Side-chain substitutions in an antibody against an LprI family protein

The target is a lysozyme inhibitor LprI family protein from Escherichia coli, possibly a single domain of it: RMAFANADSDLSTVWSKLTPAKKKDLLPSQRQWIKTKDAMCGKVSMQGTDAEVKKMVDCQTQMTLSRIAFLRKQ

The starting antibody Fv, with its heavy chain (HC) and light chain (LC) each numbered sequentially: VH: EVQLQESGPGLVKPSQSLSLTCTVTGYSITIRYNWNWLRQLPGNKLEWMGYISFDGKINYNPSLKRRISITRDTSKNQFFLQLNSVTTEDTATYYCARVETLTDDRMDYWGQGTSVTVSS VL: DIQMTQTTSSLSASLGDRVTISCRASQDIDKFLNWYQQKPDGTVKLLIYYTSELHSGVPSRFSGSGSGTDYSLTISNLDQDDIATYFCQQYDSSPFTFGGGTKLEIK

Predicted structure:
Amino acid sequence: RMAFANADSDLSTVWSKLTPAKKKDLLPSQRQWIKTKDAMCGKVSMQGTDAEVKKMVDCQTQMTLSRIAFLRKQ
Amino acid sequence: EVQLQESGPGLVKPSQSLSLTCTVTGYSITIRYNWNWLRQLPGNKLEWMGYISFDGKINYNPSLKRRISITRDTSKNQFFLQLNSVTTEDTATYYCARVETLTDDRMDYWGQGTSVTVSS
Amino acid sequence: DIQMTQTTSSLSASLGDRVTISCRASQDIDKFLNWYQQKPDGTVKLLIYYTSELHSGVPSRFSGSGSGTDYSLTISNLDQDDIATYFCQQYDSSPFTFGGGTKLEIK
């Protein structure tokens, strides 16, 4: 859970440092990315078995780390 | 579950300062989001007052003429509103709210609201 | 500041009805518009963001549409739980500004 919170905070930081014009250009892809992430991983939840929660959290974390890498190249 | 709860005095005298606390449970205010204050004036007039962001940056509504201060205590997971030199026109229900900023700005969790009357 | 206008301040309808609430902006806001529900006890919830995107957990009988300066919220199959005041809010430019609200009553 801590690894996802760190990745989530890092994503917010990278996003917040983009210029307003760049954010506007990227907004449609950002909306789509969130929808894709939640569809693939399941929405963040503590519901389910420990294994199910861990699988969801690991998926969410990896997709978030990939998005950070993409945004840093913009 | 994320919850926001306003607290503070319900009655403030004119020319004094209004001070409110928002206590956040279920999420750390330092991870993400902008942490906002709003008020509802008589006649259903909702007014955005300002925010403190997850990284500590502050943004205020220009209409409050630098009477406003928003601060936080990250160890208690709380953020605060101070409104100075109040008049009866500051009588309102005050809300704290979390604003998503990673895509479209939107207030996805609100506190219950707390009524504040400014009266002698 | 961008001014948001909801010309209908109150609206009366029957259970099962379909109602539409209008909102106008003083300038083009490029669909950067949210809808909120305020219950009689004062609690507020997000319904819709970006004109037509349904917030998580909101029933699909709520929908939004519009572009430019003219926007609307539609509530189908009205339920007793829909007694509330509905606010539009723009986020195209700072400061965030709200419409004056439309109070929905069930007759």

Nothing here is measured in a lab: every structure and every outcome is a computer prediction.

Round 1. LC Y50, in CDR-L2, packs against target R31. What does Y50D do? Result: The modelled interaction gets weaker. D50 forms a salt bridge with R31, but HC D104 stops packing against that arginine and HC T103 loses target I34. The new charge pair may come at the expense of the CDR-H3 fit.

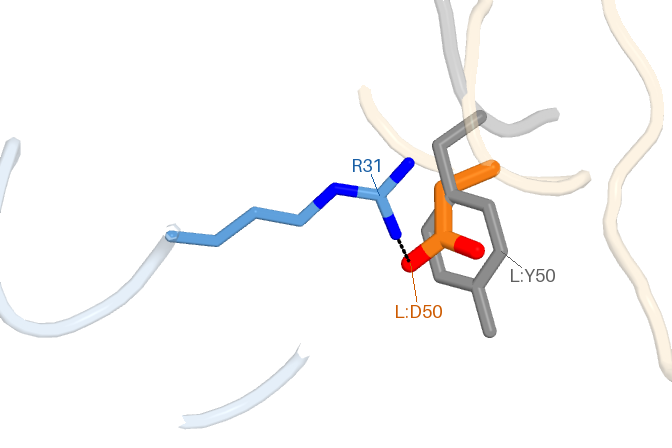
LC Y50D beside target R31, with the old side chain gray, the new one orange and target residues blue. These views use one predicted model apiece and draw its polar contacts as dashes; the text follows the consensus of the predictions, so the two can differ.

Round 2. HC D104, in CDR-H3, lies against target R31 and forms a salt bridge with it. How does the uncharged substitution D104N fare? Result: A large predicted loss, with no reliable placement of the antibody. Asparagine is nearly the same shape as aspartate, so the negative charge probably matters.

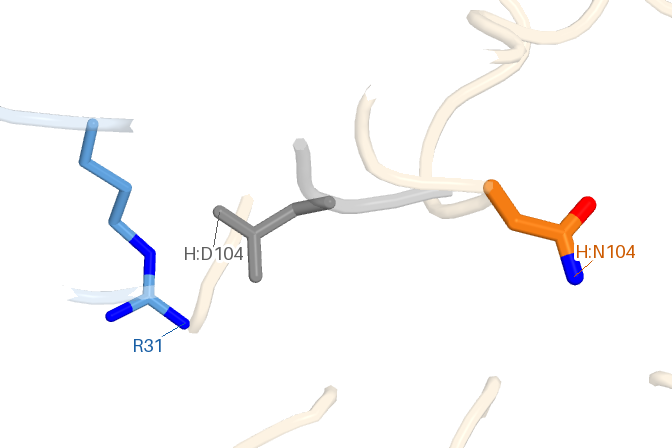
HC D104N near target R31, with the variant laid onto the earlier design's pose.

Round 3. LC F32, in CDR-L1, rests on target L27. What happens with F32L? Result: Predicted binding is about unchanged, and the starting design is kept. Leucine only grazes target R31, which suggests that the ring's contact with L27 contributes little here.

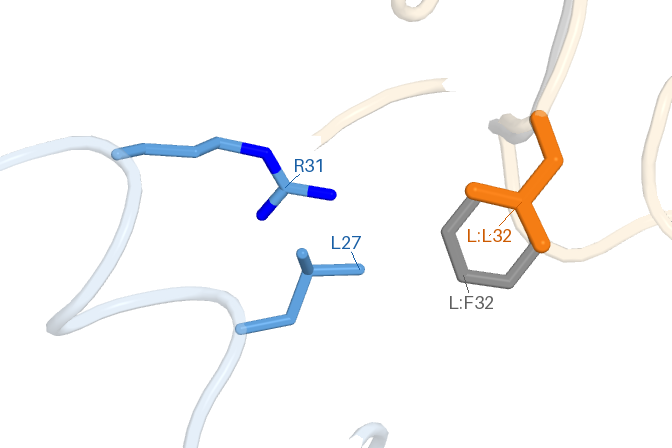
LC F32L with target L27 and R31.

Round 4. HC R32, in CDR-H1, packs against target D8 and S12 and pairs with D8's charge. HC F54, in CDR-H2, covers target S12 and T13. What follows from R32G with F54Y? Result: The design is much less likely to bind, by the model, and has no dependable pose. Glycine cannot make the salt bridge, a plausible cause, though the added tyrosine hydroxyl may also count.

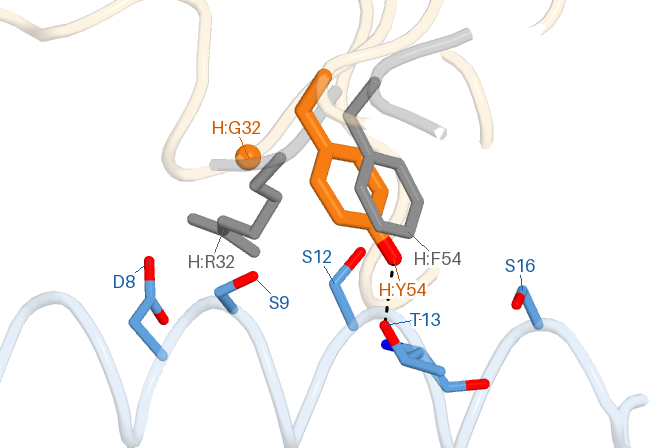
HC F54Y and R32G with target D8, S9, S12, T13 and S16.

Round 5. HC T103 nestles against target Q30, R31 and I34, while HC R32 holds target D8. What about R32A with T103I? Result: The modelled interaction gets far weaker, and the pose is uncertain. Losing the arginine's charge or crowding position 103 could each explain this.

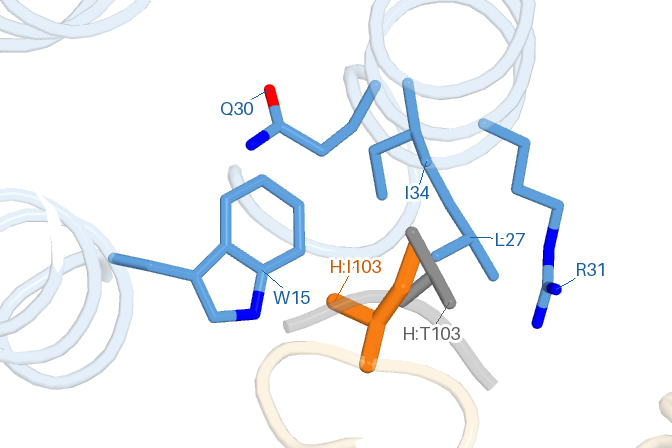
HC T103I with target W15, L27, Q30, R31 and I34.

Round 6. HC I31 touches target S9 and makes a backbone hydrogen bond to it, next to HC R32's bridge to target D8. How do I31T and R32Q compare? Result: A predicted loss. T31 only brushes the helix, and Q32 packs against S12 with no salt bridge. Glutamine may preserve some of arginine's packing, but the pair appears to hold this helix more loosely.

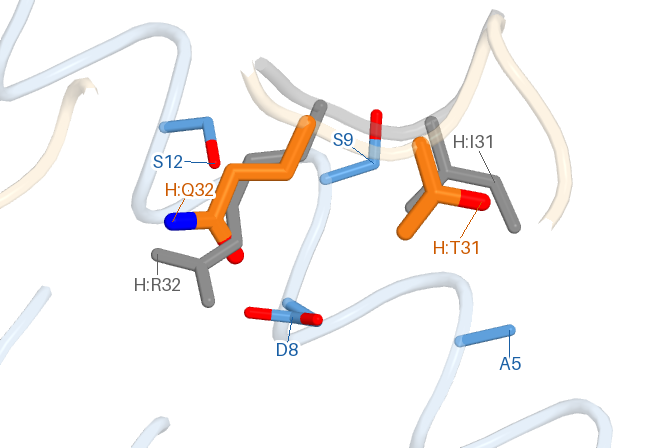
HC I31T and R32Q with target A5, D8, S9 and S12.

Round 7. HC T101 makes a backbone hydrogen bond to target W15. HC L102 packs against target L11 and W15, with a backbone hydrogen bond to Q30. What do T101V and L102F do? Result: The model finds binding less likely. V101 meets target S12, and F102 keeps the Q30 bond while contacting D8, L11, W33 and I34. The pose shifts and HC I31 loses its bond to target S9, perhaps to make room for the ring.

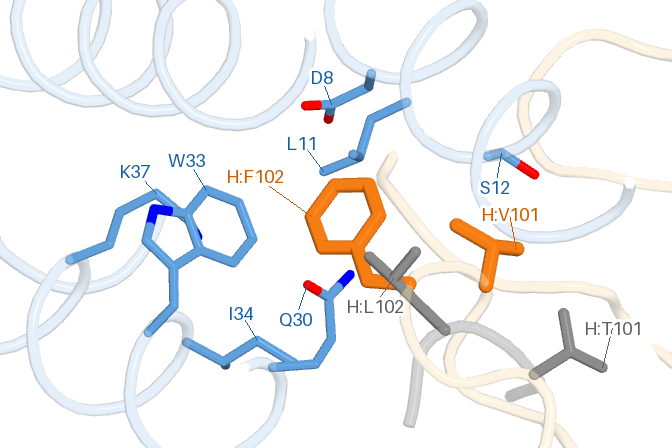
HC L102F and T101V with target D8, L11, S12, Q30, W33, I34 and K37.

Round 8. HC L102 sits against target L11 and W15, and HC D104 pairs with target R31. What comes of L102D with D104E? Result: Predicted binding falls sharply, and no trustworthy pose emerges. Aspartate would bring charge into a largely nonpolar spot, while glutamate's extra length may misalign the salt bridge.

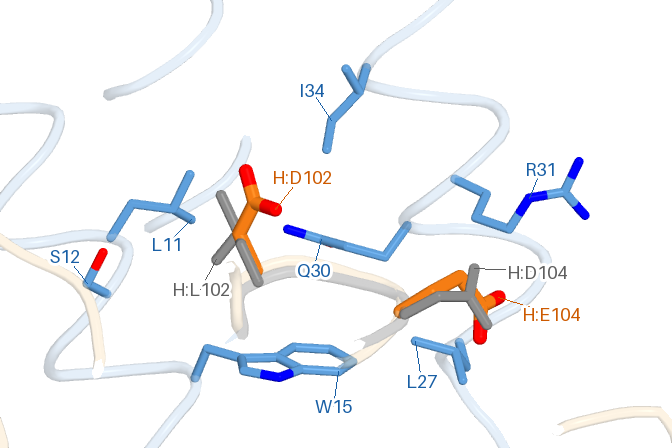
HC L102D and D104E with target L11, S12, W15, L27, Q30, R31 and I34.

Round 9. HC T103 contacts target Q30, R31 and I34, and LC F32 contacts target L27. What is the effect of HC T103V with LC F32D? Result: The modelled interaction weakens. V103 keeps those contacts and adds L27, while D32 hardly reaches target R31. HC L102 loses its Q30 bond and HC D104 its R31 packing, so either substitution may unsettle CDR-H3.

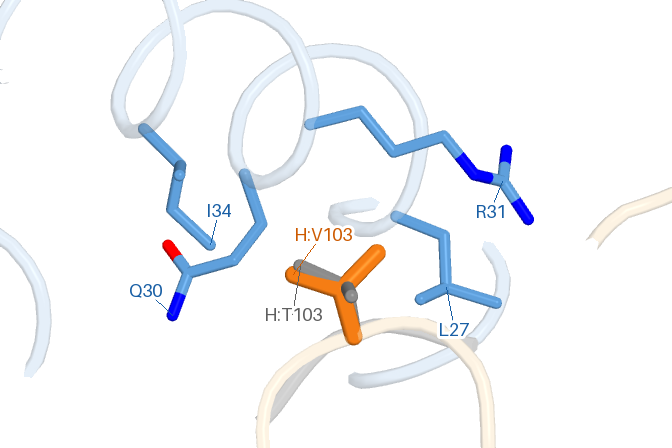
HC T103V with target L27, Q30, R31 and I34.

Round 10. HC L102 lies against target L11 and W15, its backbone bonded to Q30. How does its isomer fare in L102I? Result: A predicted gain, making this the best design so far. I102 keeps L11 and the Q30 bond, and trades W15 for S12 and I34. HC T101 switches its hydrogen bond from W15 to S12, and LC F32 reaches target K24. The different branching may seat the loop better, even though HC T103 leaves Q30 and R31.

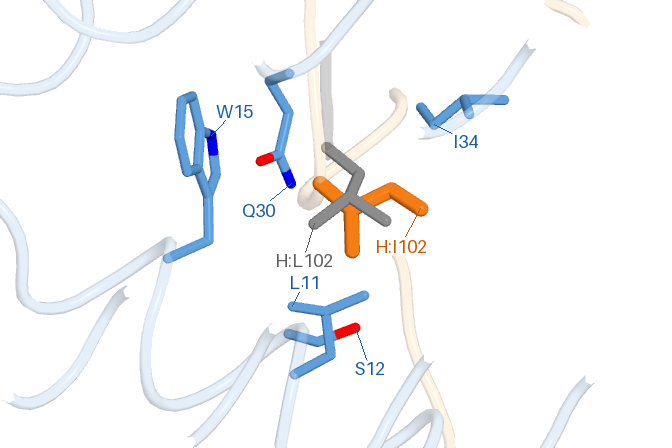
HC L102I with target L11, S12, W15, Q30 and I34.

Round 11. HC I31 now touches target A5 and bonds to S9, while HC I102 packs against target L11, S12 and I34. What happens with I31S and I102D? Result: By the model, binding becomes much less likely. S31 just skims S9, and D102 scarcely meets W15, Q30 and I34. Both give up nonpolar bulk, and a carboxylate probably sits poorly at 102.

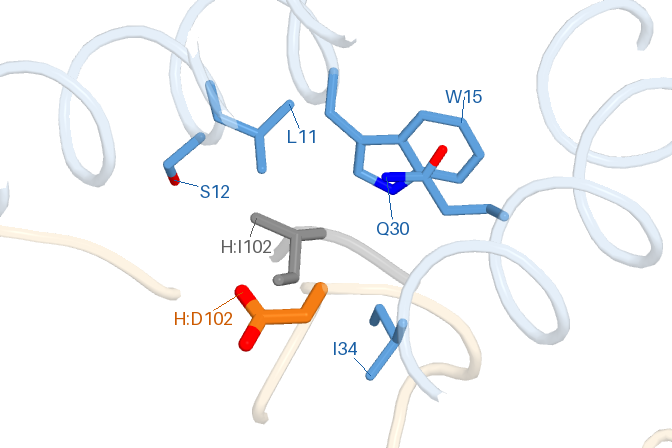
HC I102D with target L11, S12, W15, Q30 and I34.

Round 12. In the best design so far, HC Y27 in CDR-H1 hydrogen-bonds to target D8, and HC D104 bridges to target R31. What do Y27F and D104S bring? Result: A steep predicted loss, with no reliable pose. Both polar links are removed, though round 2 suggests that losing the charge at 104 could be enough.

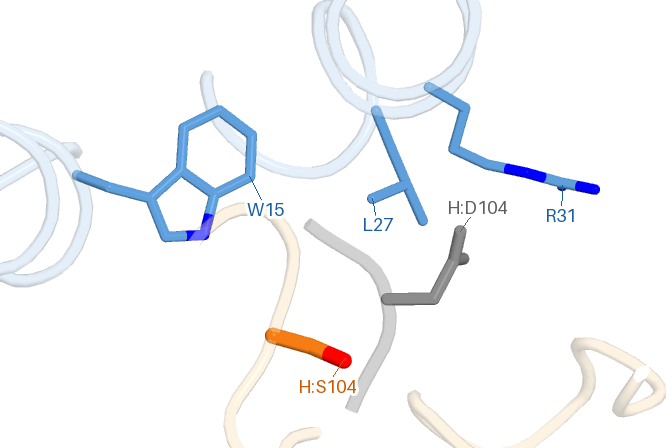
HC D104S with target W15, L27 and R31.

Round 13. HC R32 pairs with target D8, and HC F54 lies over target S12 and T13. How does R32S with F54L turn out? Result: The modelled interaction is far weaker. S32 hydrogen-bonds to S12, and L54 packs against S9 and S12. These contacts seem a poor exchange for the salt bridge and the broad ring.

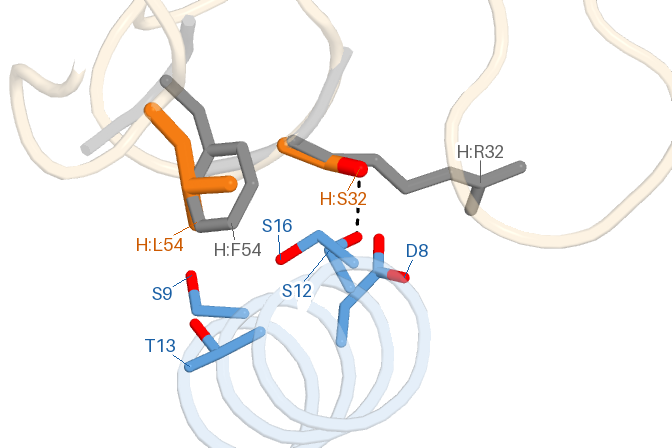
HC F54L and R32S with target D8, S9, S12, T13 and S16.

Round 14. HC D104 both packs and pairs with target R31. What does an aromatic ring do there, in D104Y? Result: The design is far less likely to bind, by the model, which cannot place it with confidence. Tyrosine can stack on arginine, but it is bulky and uncharged, and this site appears to need a small acid.

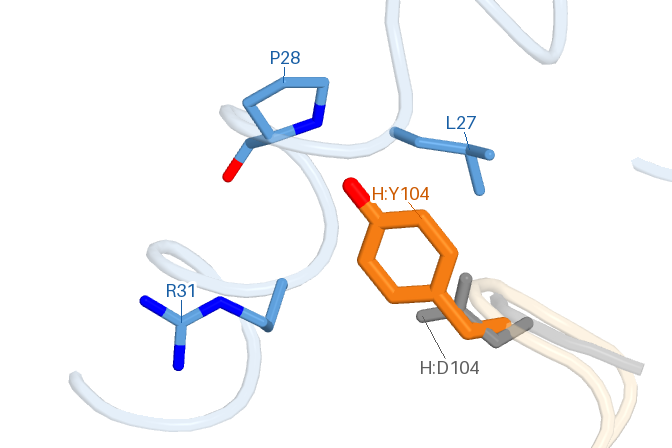
HC D104Y with target L27, P28 and R31.

Round 15. LC Y50 rests on target R31, and LC E53, also in CDR-L2, forms a salt bridge with target K35. What follows from Y50F with E53A? Result: The modelled interaction gets stronger, and both substitutions join L102I in the best design so far. F50 still packs against R31, A53 has no lasting contact, and HC Y27 loses its bond to target D8. The K35 bridge looks dispensable, but the contacts do not explain the gain.

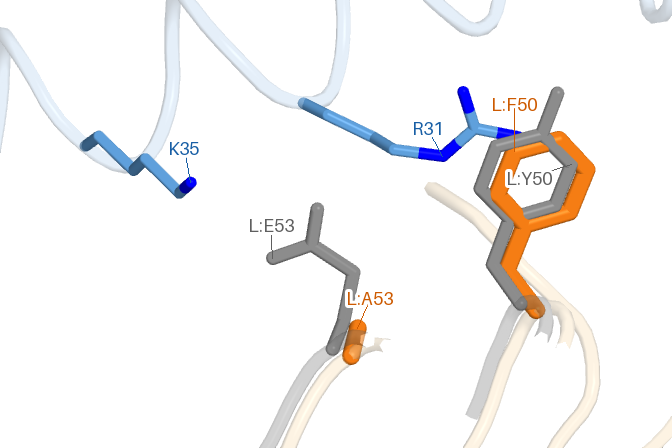
LC Y50F and E53A with target R31 and K35.

Round 16. HC T101 hydrogen-bonds to target S12, and HC D104 holds target R31. What about T101V with D104G? Result: A large predicted loss, and the pose is unresolved. Valine lacks threonine's hydroxyl, but the missing aspartate is the likelier cause, given rounds 2 and 14.

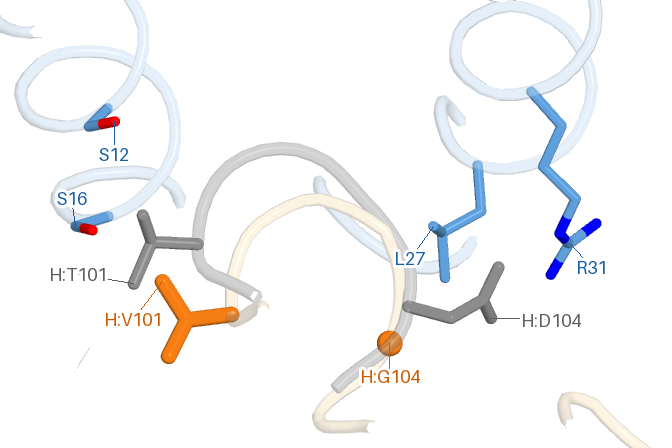
HC T101V and D104G with target S12, S16, L27 and R31, the variant laid onto the earlier design's pose.

Round 17. HC I102 contacts target L11 and S12 and keeps the backbone bond to Q30, while LC F50 lies on target R31. How do HC I102N and LC F50M fare? Result: Predicted binding drops steeply, with no dependable pose. Asparagine may bury its amide without reaching a partner, and methionine offers R31 no flat ring. Either could be responsible.

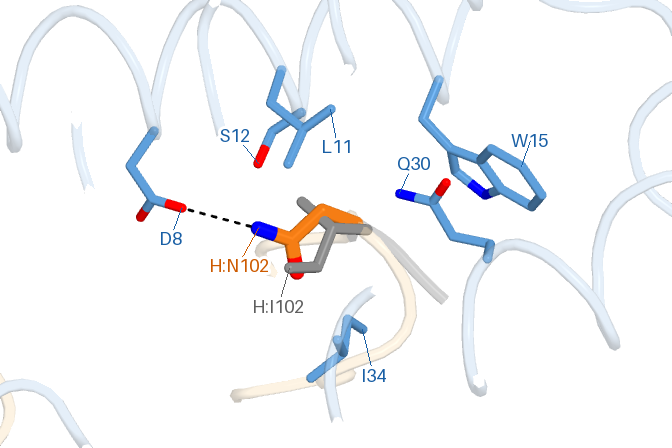
HC I102N with target D8, L11, S12, W15, Q30 and I34.

Round 18. HC I102 packs against target L11 and S12, and LC F32 against target K24 and L27. What do HC I102Q and LC F32Y do? Result: The design is more likely to bind, by the model, and both substitutions are kept. Q102 retains the packing and the Q30 bond, and adds hydrogen bonds to S12 and to target D8, including its backbone. Y32 keeps the same contacts as F32. Glutamine's reach is a plausible reason, although neither substitution is tested alone.

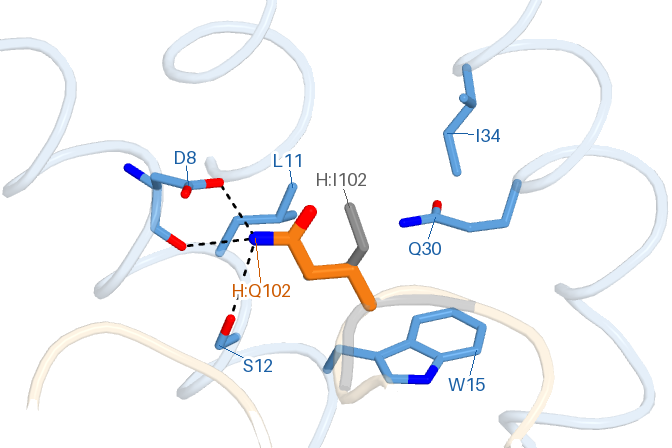
HC I102Q with target D8, L11, S12, W15, Q30 and I34.

The best design overall comes from round 18 and carries HC L102Q with LC F32Y, Y50F and E53A. It has a confidently modelled interface and is predicted to bind far more strongly than the starting design.

Its sequence is: VH: EVQLQESGPGLVKPSQSLSLTCTVTGYSITIRYNWNWLRQLPGNKLEWMGYISFDGKINYNPSLKRRISITRDTSKNQFFLQLNSVTTEDTATYYCARVETQTDDRMDYWGQGTSVTVSS VL: DIQMTQTTSSLSASLGDRVTISCRASQDIDKYLNWYQQKPDGTVKLLIYFTSALHSGVPSRFSGSGSGTDYSLTISNLDQDDIATYFCQQYDSSPFTFGGGTKLEIK

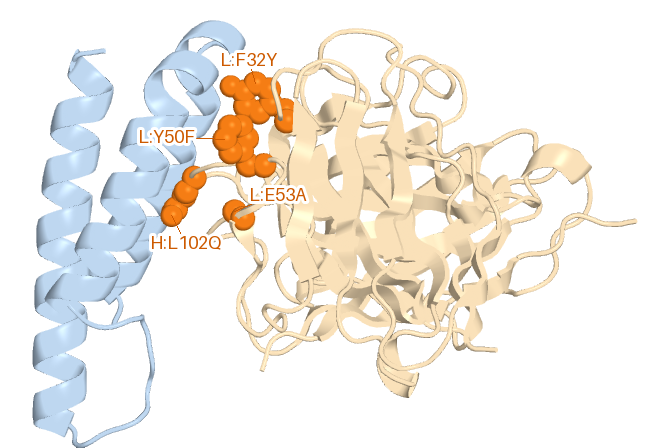
The whole final complex, with the target pale blue, the binder pale orange and side chains that differ from the start as orange spheres.

What does this target want from a binder? The predictions favor two salt bridges to its helices: HC D104 to target R31, and HC R32 to target D8. The evidence is firmest for the aspartate, since R32 is only ever replaced alongside another residue. Between them, HC 102 does well with a side chain that packs against target L11 and S12, either isoleucine or a glutamine long enough to hydrogen-bond to D8.

Around this core, the favored design keeps HC I31 bonded to target S9, HC T101 bonded to S12, HC T103 against I34 and the HC F54 ring over S12 and T13. It also sets an aromatic LC 50 against target R31, and LC Y32 and D92 by target K24, although LC 32 tolerates leucine in the starting design.

The predictions argue against replacing either bridging residue and against an acid at LC 50. Designs with aspartate, asparagine or phenylalanine at HC 102 also fare worse, always with a second substitution. A salt bridge is not favored everywhere: adding one at LC 50 accompanies a predicted loss, while dropping the one to target K35 accompanies a predicted gain.